# Fitting a minibinder to a ribosomal protein acetyltransferase

The surface this binder covers on a betaproteobacterial [ribosomal protein bS18]-alanine N-acetyltransferase is mostly strands, bordered by loops and a stretch of helix. It mixes aromatic and aliphatic side chains with acidic and basic ones.

Target sequence: MSAVLRVDEAGFEPMAEGRIEEVLRIERSAYEHPWTAGNFADSLRSGYQAQLLCAGGEVLGYFVAMKGVDEVHLLNITVAPAHQRQGWGRLMLEALATWSRGQGAEWLWLEVRIANVGAQRMYEQAGFRRVGERKGYYPGHGGLREDAIVMSLKL

Starting 89-residue minibinder: MLEKFKEFLRKGDKEELKNFFRDLEPVDVEENPEFKEYYDIIKEALKNPSKDDILDFLREKFDDDEEFERFLKKAAFKIELIEFRKKRF

Predicted starting complex, target first:
Amino acid sequence: MSAVLRVDEAGFEPMAEGRIEEVLRIERSAYEHPWTAGNFADSLRSGYQAQLLCAGGEVLGYFVAMKGVDEVHLLNITVAPAHQRQGWGRLMLEALATWSRGQGAEWLWLEVRIANVGAQRMYEQAGFRRVGERKGYYPGHGGLREDAIVMSLKL
Amino acid sequence: MLEKFKEFLRKGDKEELKNFFRDLEPVDVEENPEFKEYYDIIKEALKNPSKDDILDFLREKFDDDEEFERFLKKAAFKIELIEFRKKRF
């Protein structure tokens, strides 16, 4: 089921290549180590599931996910800083989970920075479980690395 | 991604393939115990000195082409994740 909402509320639309610069402005404002234009372009060219969450002509957030045979791996989920803490991240996550079930996936996977307790809590409240760690997965400050928590949702 | 995985097996450095499976194995095997058998089969194949034999060796471990193709598709998904991570980080 598509998570498209009415115009005066939030709705989903495909991330098109012409929207990447708009996405990058948000991405750079949201992260110390943002994705590059190439990362987004490669994702679209590879056919990944990439959606914008929009309201009133403004992008509230976006996500990019990769689908396999029986699983989906969330690669990026971002709420614009100006719109955070209003439930948009949870809405996008639920939309992805619903889409993944419709694709026949049995598992939805993600990584999250070990220090990002807020996101970890949101994922746990959505039913994700912590299933592992990846040492030094993320770039950190001053050439240091940060571990990732690996989480999965049984669909 | 299936054809990319087949190409990777034929052309890729065996040490790079070992690193790939080492990086992925703990998480996916814990959640998918039947998949561990397929990873062990790939690890055994990676010890084979002939790289043209890897696909033939792997095919012999499965009852039919459909099972083999499903195995390759699942493995190819893990490769694509690794390659994305390399480009991202």

Structures and binding outcomes alike are predictions, with no measured affinities behind them. Each candidate adds mutations to the template, meaning the best binder so far.

## Candidate 1

Problem: What does D23E/R70V/F84A do to the starting design?

Solution: It is expected to hurt. Binder Arg70 loses its salt bridge to target Asp70, and alanine cannot reproduce Phe84's packing against target Trp35 and Leu75. Either loss could matter, while position 23 makes no steady contact.

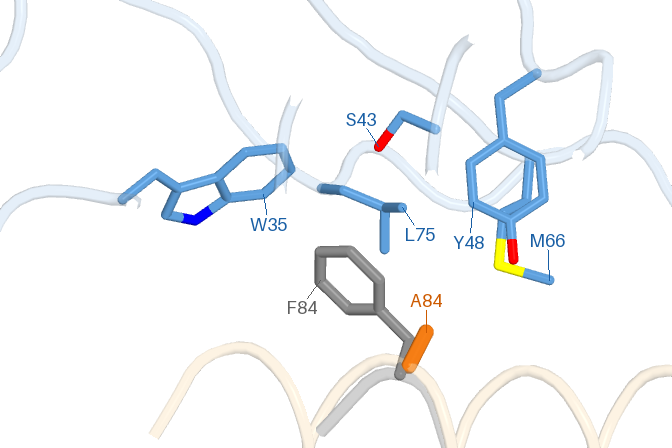
F84A near target Trp35, Tyr48, Met66 and Leu75, with the old side chain gray, the new one orange and target residues blue. The close-ups each come from a single predicted structure, whose polar contacts are dashed; the description keeps to bonds found in a majority of the models.

## Candidate 2

Problem: How does the conservative set D13N/V27I/D28E fare?

Solution: It ranks about level, so the template stays. In binder helix 3, residue 27 shifts from target Val150 to Gly132 and Glu133, and the longer Glu28 reaches target Arg134. Residue 13 stays off the interface.

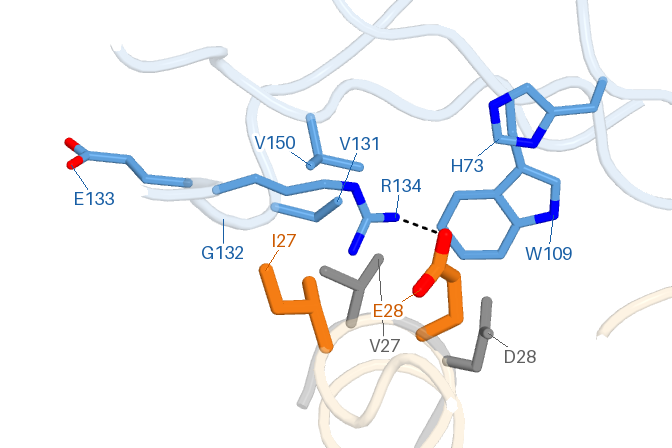
V27I/D28E beside target Gly132, Glu133, Arg134 and Val150.

## Candidate 3

Problem: What follows from M1E/V27E/E80K?

Solution: The modelled interaction gets weaker. Glu80, in binder helix 6, hydrogen-bonds to target Tyr48 and rests against Met66, whereas lysine does neither. Val27's packing and Met1's glancing contact also disappear, so the blame may be shared.

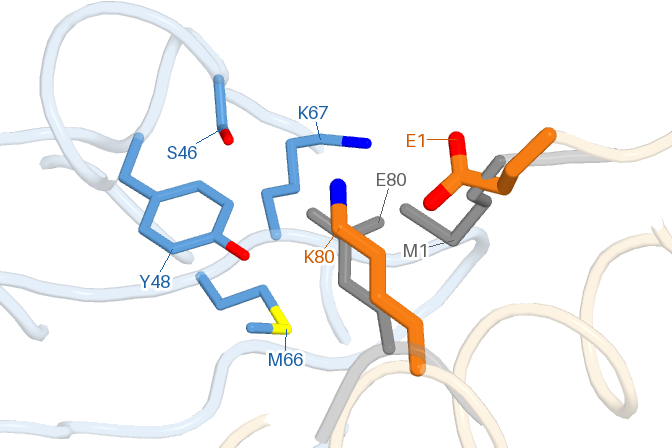
M1E/E80K with target Ser46, Tyr48, Met66 and Lys67.

## Candidate 4

Problem: Where does D13N/V27E/D28L land?

Solution: It is predicted to be tolerated, without displacing the template. Binder residue 27 leaves target Val150, while binder Glu31 gains a salt bridge to target Arg134. Since V27E passes here, E80K becomes the likelier culprit in candidate 3.

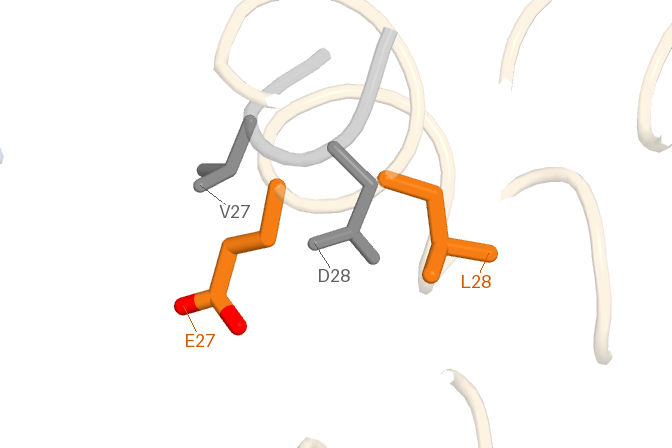
V27E/D28L, with the old binder laid onto the new pose and no target residue close enough to draw.

## Candidate 5

Problem: What is the effect of E16A/V29L/F57Y?

Solution: This is expected to be a far stronger binder, and it becomes the template. None of these positions, in helices 2, 3 and 5, steadily touches the target before or after. Elsewhere, binder Glu25 and Lys74 gain salt bridges to target Arg134 and Glu71, respectively. The helices may settle differently, but no single mutation can take the credit.

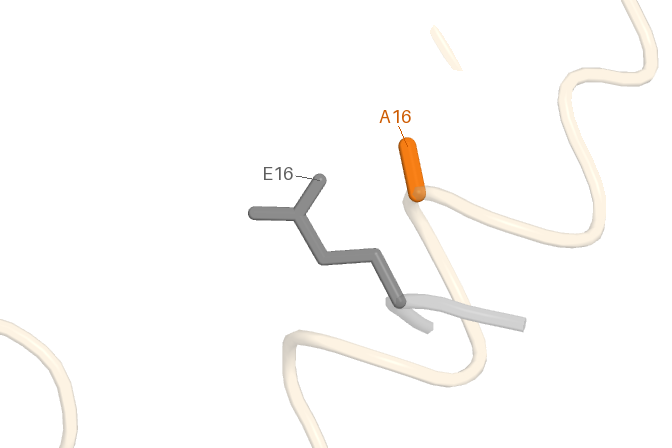
E16A, with the old binder overlaid on the new pose and no target residue near enough to show.

## Candidate 6

Problem: How does the new template respond to D28F/R85E/K87F?

Solution: The candidate ranks far lower, and no reliable bound structure emerges. In the template, Asp28 pairs with target Arg134 and Arg85 with target Glu111. Removing both pairs and placing an acid near Glu111 plausibly contributes.

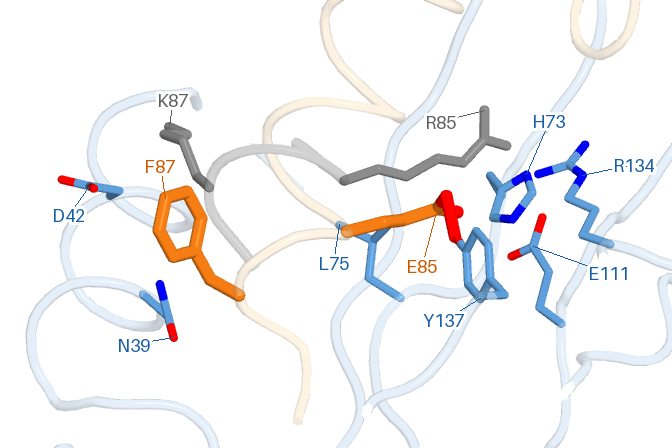
R85E/K87F with target Asn39, Asp42, Glu111, Arg134 and Tyr137.

## Candidate 7

Problem: What comes of E31L/R70H/R85D?

Solution: The set is predicted to be damaging. Both binder arginines give up salt bridges, to target Asp70 and Glu111, which a hydrogen bond from Asp85 to target Tyr137 apparently cannot repay. Binder Leu31 preserves the packing against target Trp109 and Val131.

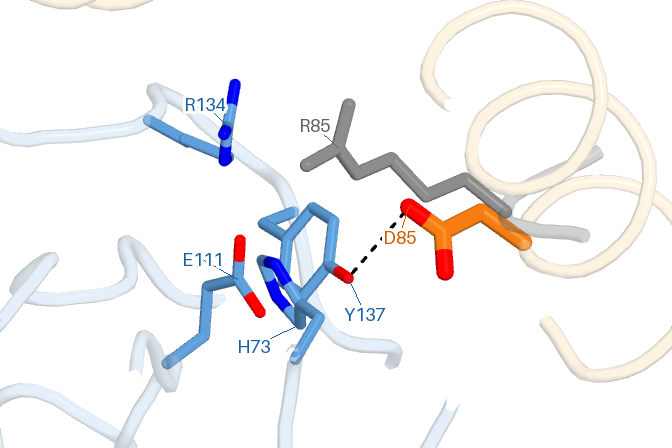
R85D among target His73, Glu111, Arg134 and Tyr137.

## Candidate 8

Problem: What happens with K73E/F77Y/L81S, all in helix 6?

Solution: The modelled interaction gets much weaker. Small, polar Ser81 loses leucine's contact with target His73, and binder Glu73 only grazes target Val69, where lysine packs. Binder Tyr77 keeps the ring's contacts and adds a hydrogen bond to the target backbone, making it the least obvious suspect.

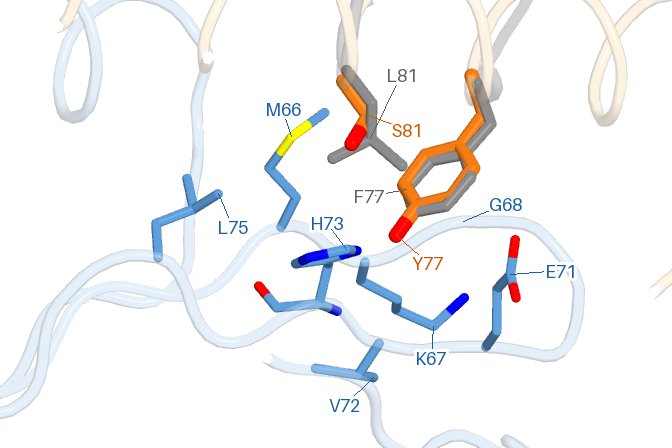
F77Y/L81S against target Met66, Lys67, Gly68, Glu71 and His73.

## Candidate 9

Problem: How does K74I/R85Q/F89M compare with the template?

Solution: It is expected to hurt badly. Binder Ile74 still touches target Val69 but cannot replace lysine's salt bridges to Asp70 and Glu71. Gln85 trades the salt bridge with target Glu111 for a hydrogen bond, and Met89, at the binder's tip, loses target Pro139.

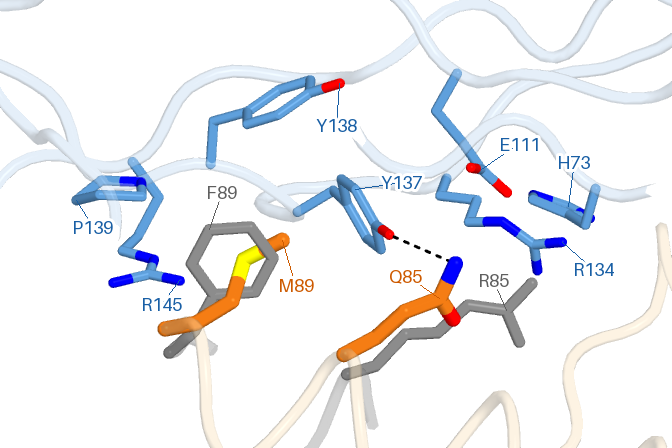
R85Q/F89M near target Glu111, Tyr137, Tyr138 and Pro139.

## Candidate 10

Problem: Does E25L/I42L/K74R change the picture?

Solution: It ranks far lower. Binder Arg74 keeps the positive charge and the bridge to target Asp70, yet loses Glu71 and Val69, suggesting that shape matters too. Binder Leu25 also forfeits the bridge to target Arg134, while position 42 makes no steady contact.

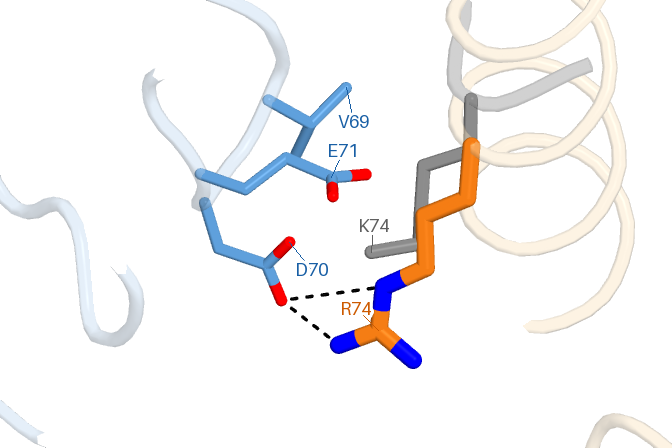
K74R beside target Val69, Asp70 and Glu71.

## Candidate 11

Problem: What does E25K/R70E/E80I bring?

Solution: It is predicted to be severely damaging, and the binder cannot be placed with confidence. The reversed charges would face like charges at target Arg134 and Asp70, and isoleucine cannot supply Glu80's hydrogen bond to target Tyr48.

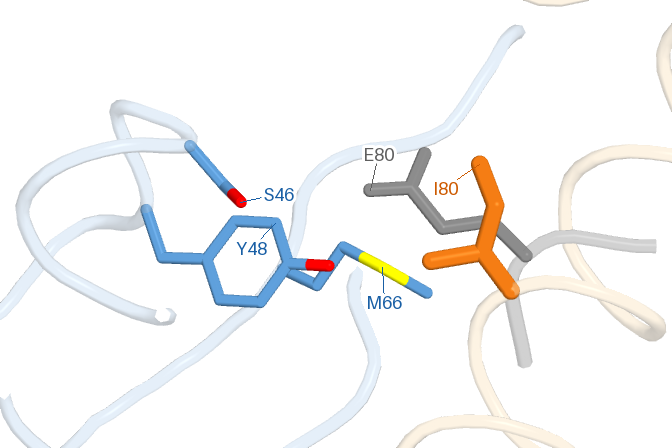
E80I with target Ser46, Tyr48 and Met66.

## Candidate 12

Problem: Where does E34H/R85Q/R88Y rank?

Solution: It ranks lower. Binder His34 escapes glutamate's repulsion from target Asp70 and reaches His73, Trp109 and Glu111. However, binder Tyr88 loses arginine's hydrogen bond to the target His33 backbone, and Gln85 replaces a salt bridge with hydrogen bonds. The added contacts apparently do not compensate.

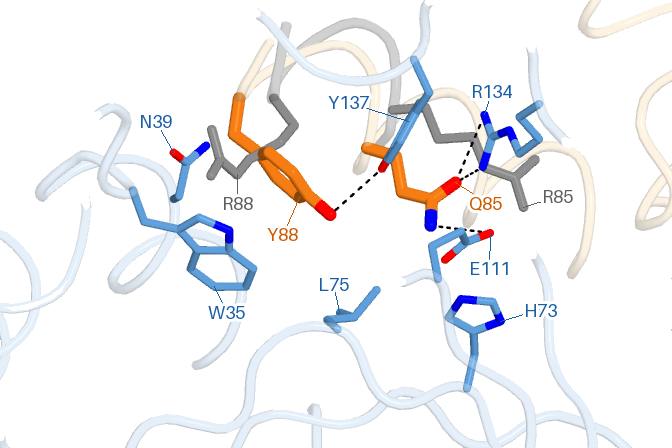
R85Q/R88Y near target Trp35, Asn39, Glu111, Arg134 and Tyr137.

## Candidate 13

Problem: What happens with V27I/E31I/P49A?

Solution: It is expected to help, and becomes the template. Binder residue 27 keeps target Gly132 and Val150 while exchanging Val131 for Glu133 and Arg134. Binder Ile31 meets target Trp109 and Val131 as glutamate does, but a nonpolar side chain plausibly suits them better. Position 49 sits in a loop off the interface, and the individual contributions remain unresolved.

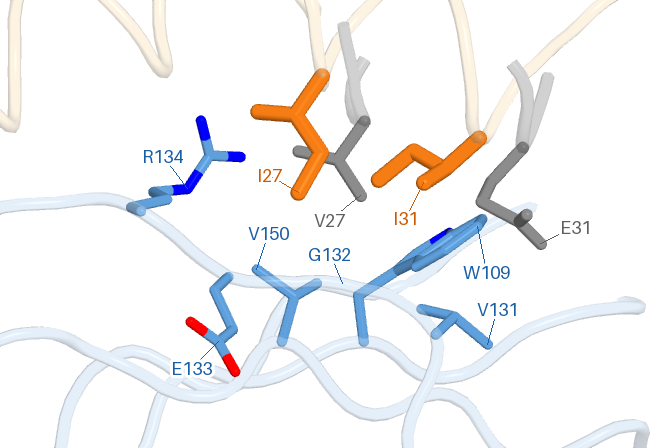
V27I/E31I against target Trp109, Val131, Gly132, Glu133, Arg134 and Val150.

## Candidate 14

Problem: How does this template take N32Y/E34I/F89L?

Solution: The result is expected to be a much weaker binder. Its Tyr32 gains packing against target Glu71 and Trp109, and Ile34 removes a repulsion, neither of which explains the drop. Binder Leu89 gains a backbone hydrogen bond to target Arg145 but, like methionine earlier, loses Pro139, a possible cause.

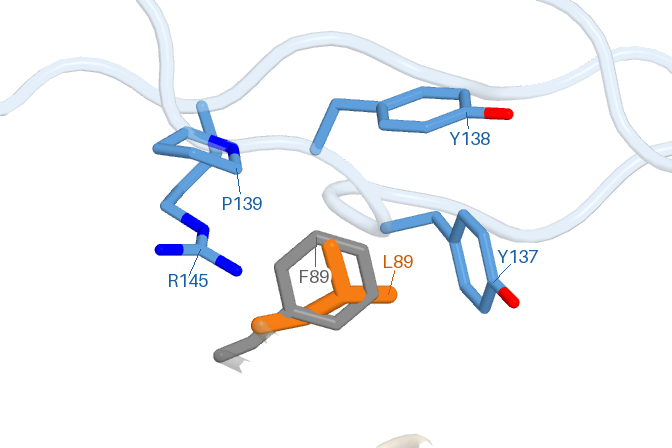
F89L beside target Tyr137, Tyr138, Pro139 and Arg145.

## Candidate 15

Problem: What is predicted for K74R/R85A/K87E?

Solution: The modelled interaction gets far weaker. Binder Arg74 again misses target Glu71, Ala85 cannot pair with target Glu111, and Glu87 brings negative charge near target Asp42. The binder's Arg70 and Lys78 lose their salt bridges too.

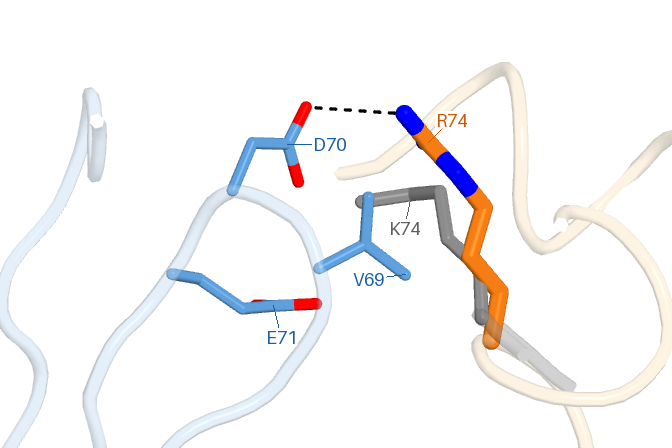
K74R with target Val69, Asp70 and Glu71.

## Candidate 16

Problem: How does L81I/R85Q/F89W fare?

Solution: It is predicted to be tolerated, ranking about level, and the template stays. Binder Ile81 retains target Met66 and His73, while Trp89 keeps target Tyr137, Tyr138 and Pro139. Binder Gln85 hydrogen-bonds to target His73, Glu111 and Tyr137, and its acceptance here suggests that R85Q alone does not explain candidates 9 and 12.

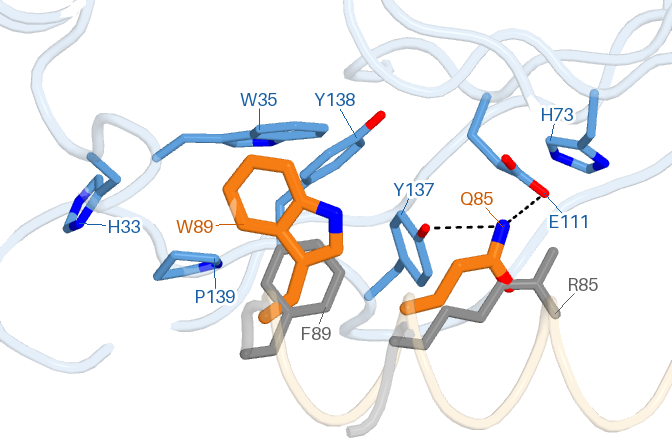
R85Q/F89W among target His73, Glu111, Tyr137, Tyr138 and Pro139.

## Candidate 17

Problem: What does D28F/R70W/K74A do?

Solution: It is expected to hurt greatly, leaving no trustworthy model of the complex. All three original side chains form salt bridges, collectively to target Arg134, Asp70 and Glu71, and losing them together is the likely cause.

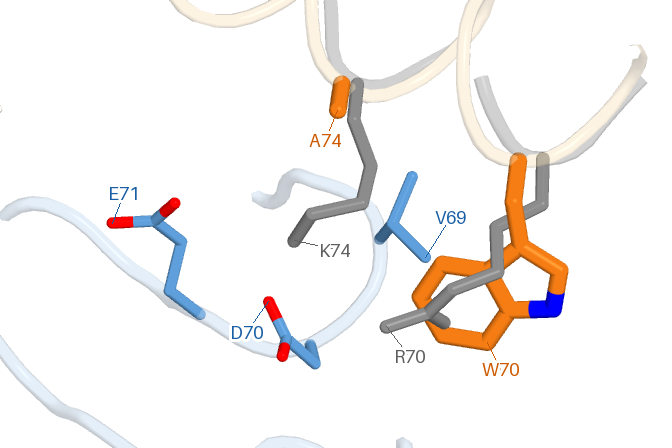
R70W/K74A near target Val69, Asp70 and Glu71.

## What this target wants

The best design is candidate 13, carrying E16A/V27I/V29L/E31I/P49A/F57Y. It ranks far higher than the start, with a confidently predicted interface.

Final sequence: MLEKFKEFLRKGDKEALKNFFRDLEPIDLEINPEFKEYYDIIKEALKNASKDDILDYLREKFDDDEEFERFLKKAAFKIELIEFRKKRF

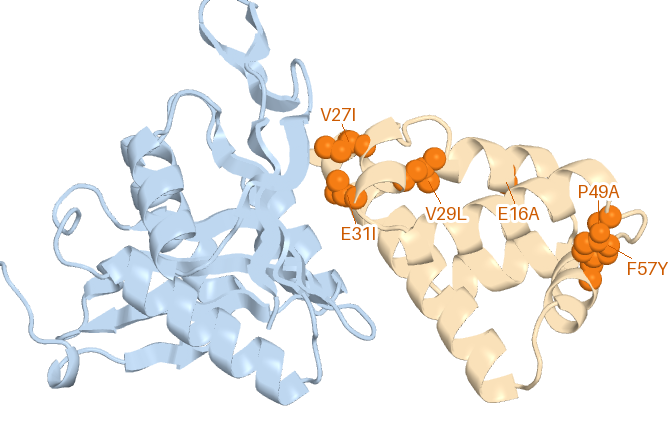
The final complex, with the target pale blue, the binder pale orange and side chains that differ from the start as orange spheres.

Because mutations arrive in threes, preferences at single positions are inferences. The predictions favor a binder whose helix 6 presents Arg70, Lys74 and Lys78 to the target's acidic Asp70 and Glu71. Every candidate replacing Lys74 ranks far lower, even with arginine.

Further along the binder, they favor bulky hydrophobic residues at 77, 81 and 84, covering target Met66, His73, Leu75 and Trp35. Binder Glu80 and Arg88 supply hydrogen bonds, and position 85 suits arginine, or possibly glutamine, facing target Glu111. An aromatic ring at 89 reaches target Pro139. On and beside helix 3, the favored arrangement is isoleucine at 27 and 31, with acids at 25 and 28 facing target Arg134.

The predictions argue against stripping or reversing these paired charges, shrinking the hydrophobic anchors, or making residue 89 aliphatic. They also favor looking beyond the interface, since the largest modelled gain comes from positions with no steady target contact.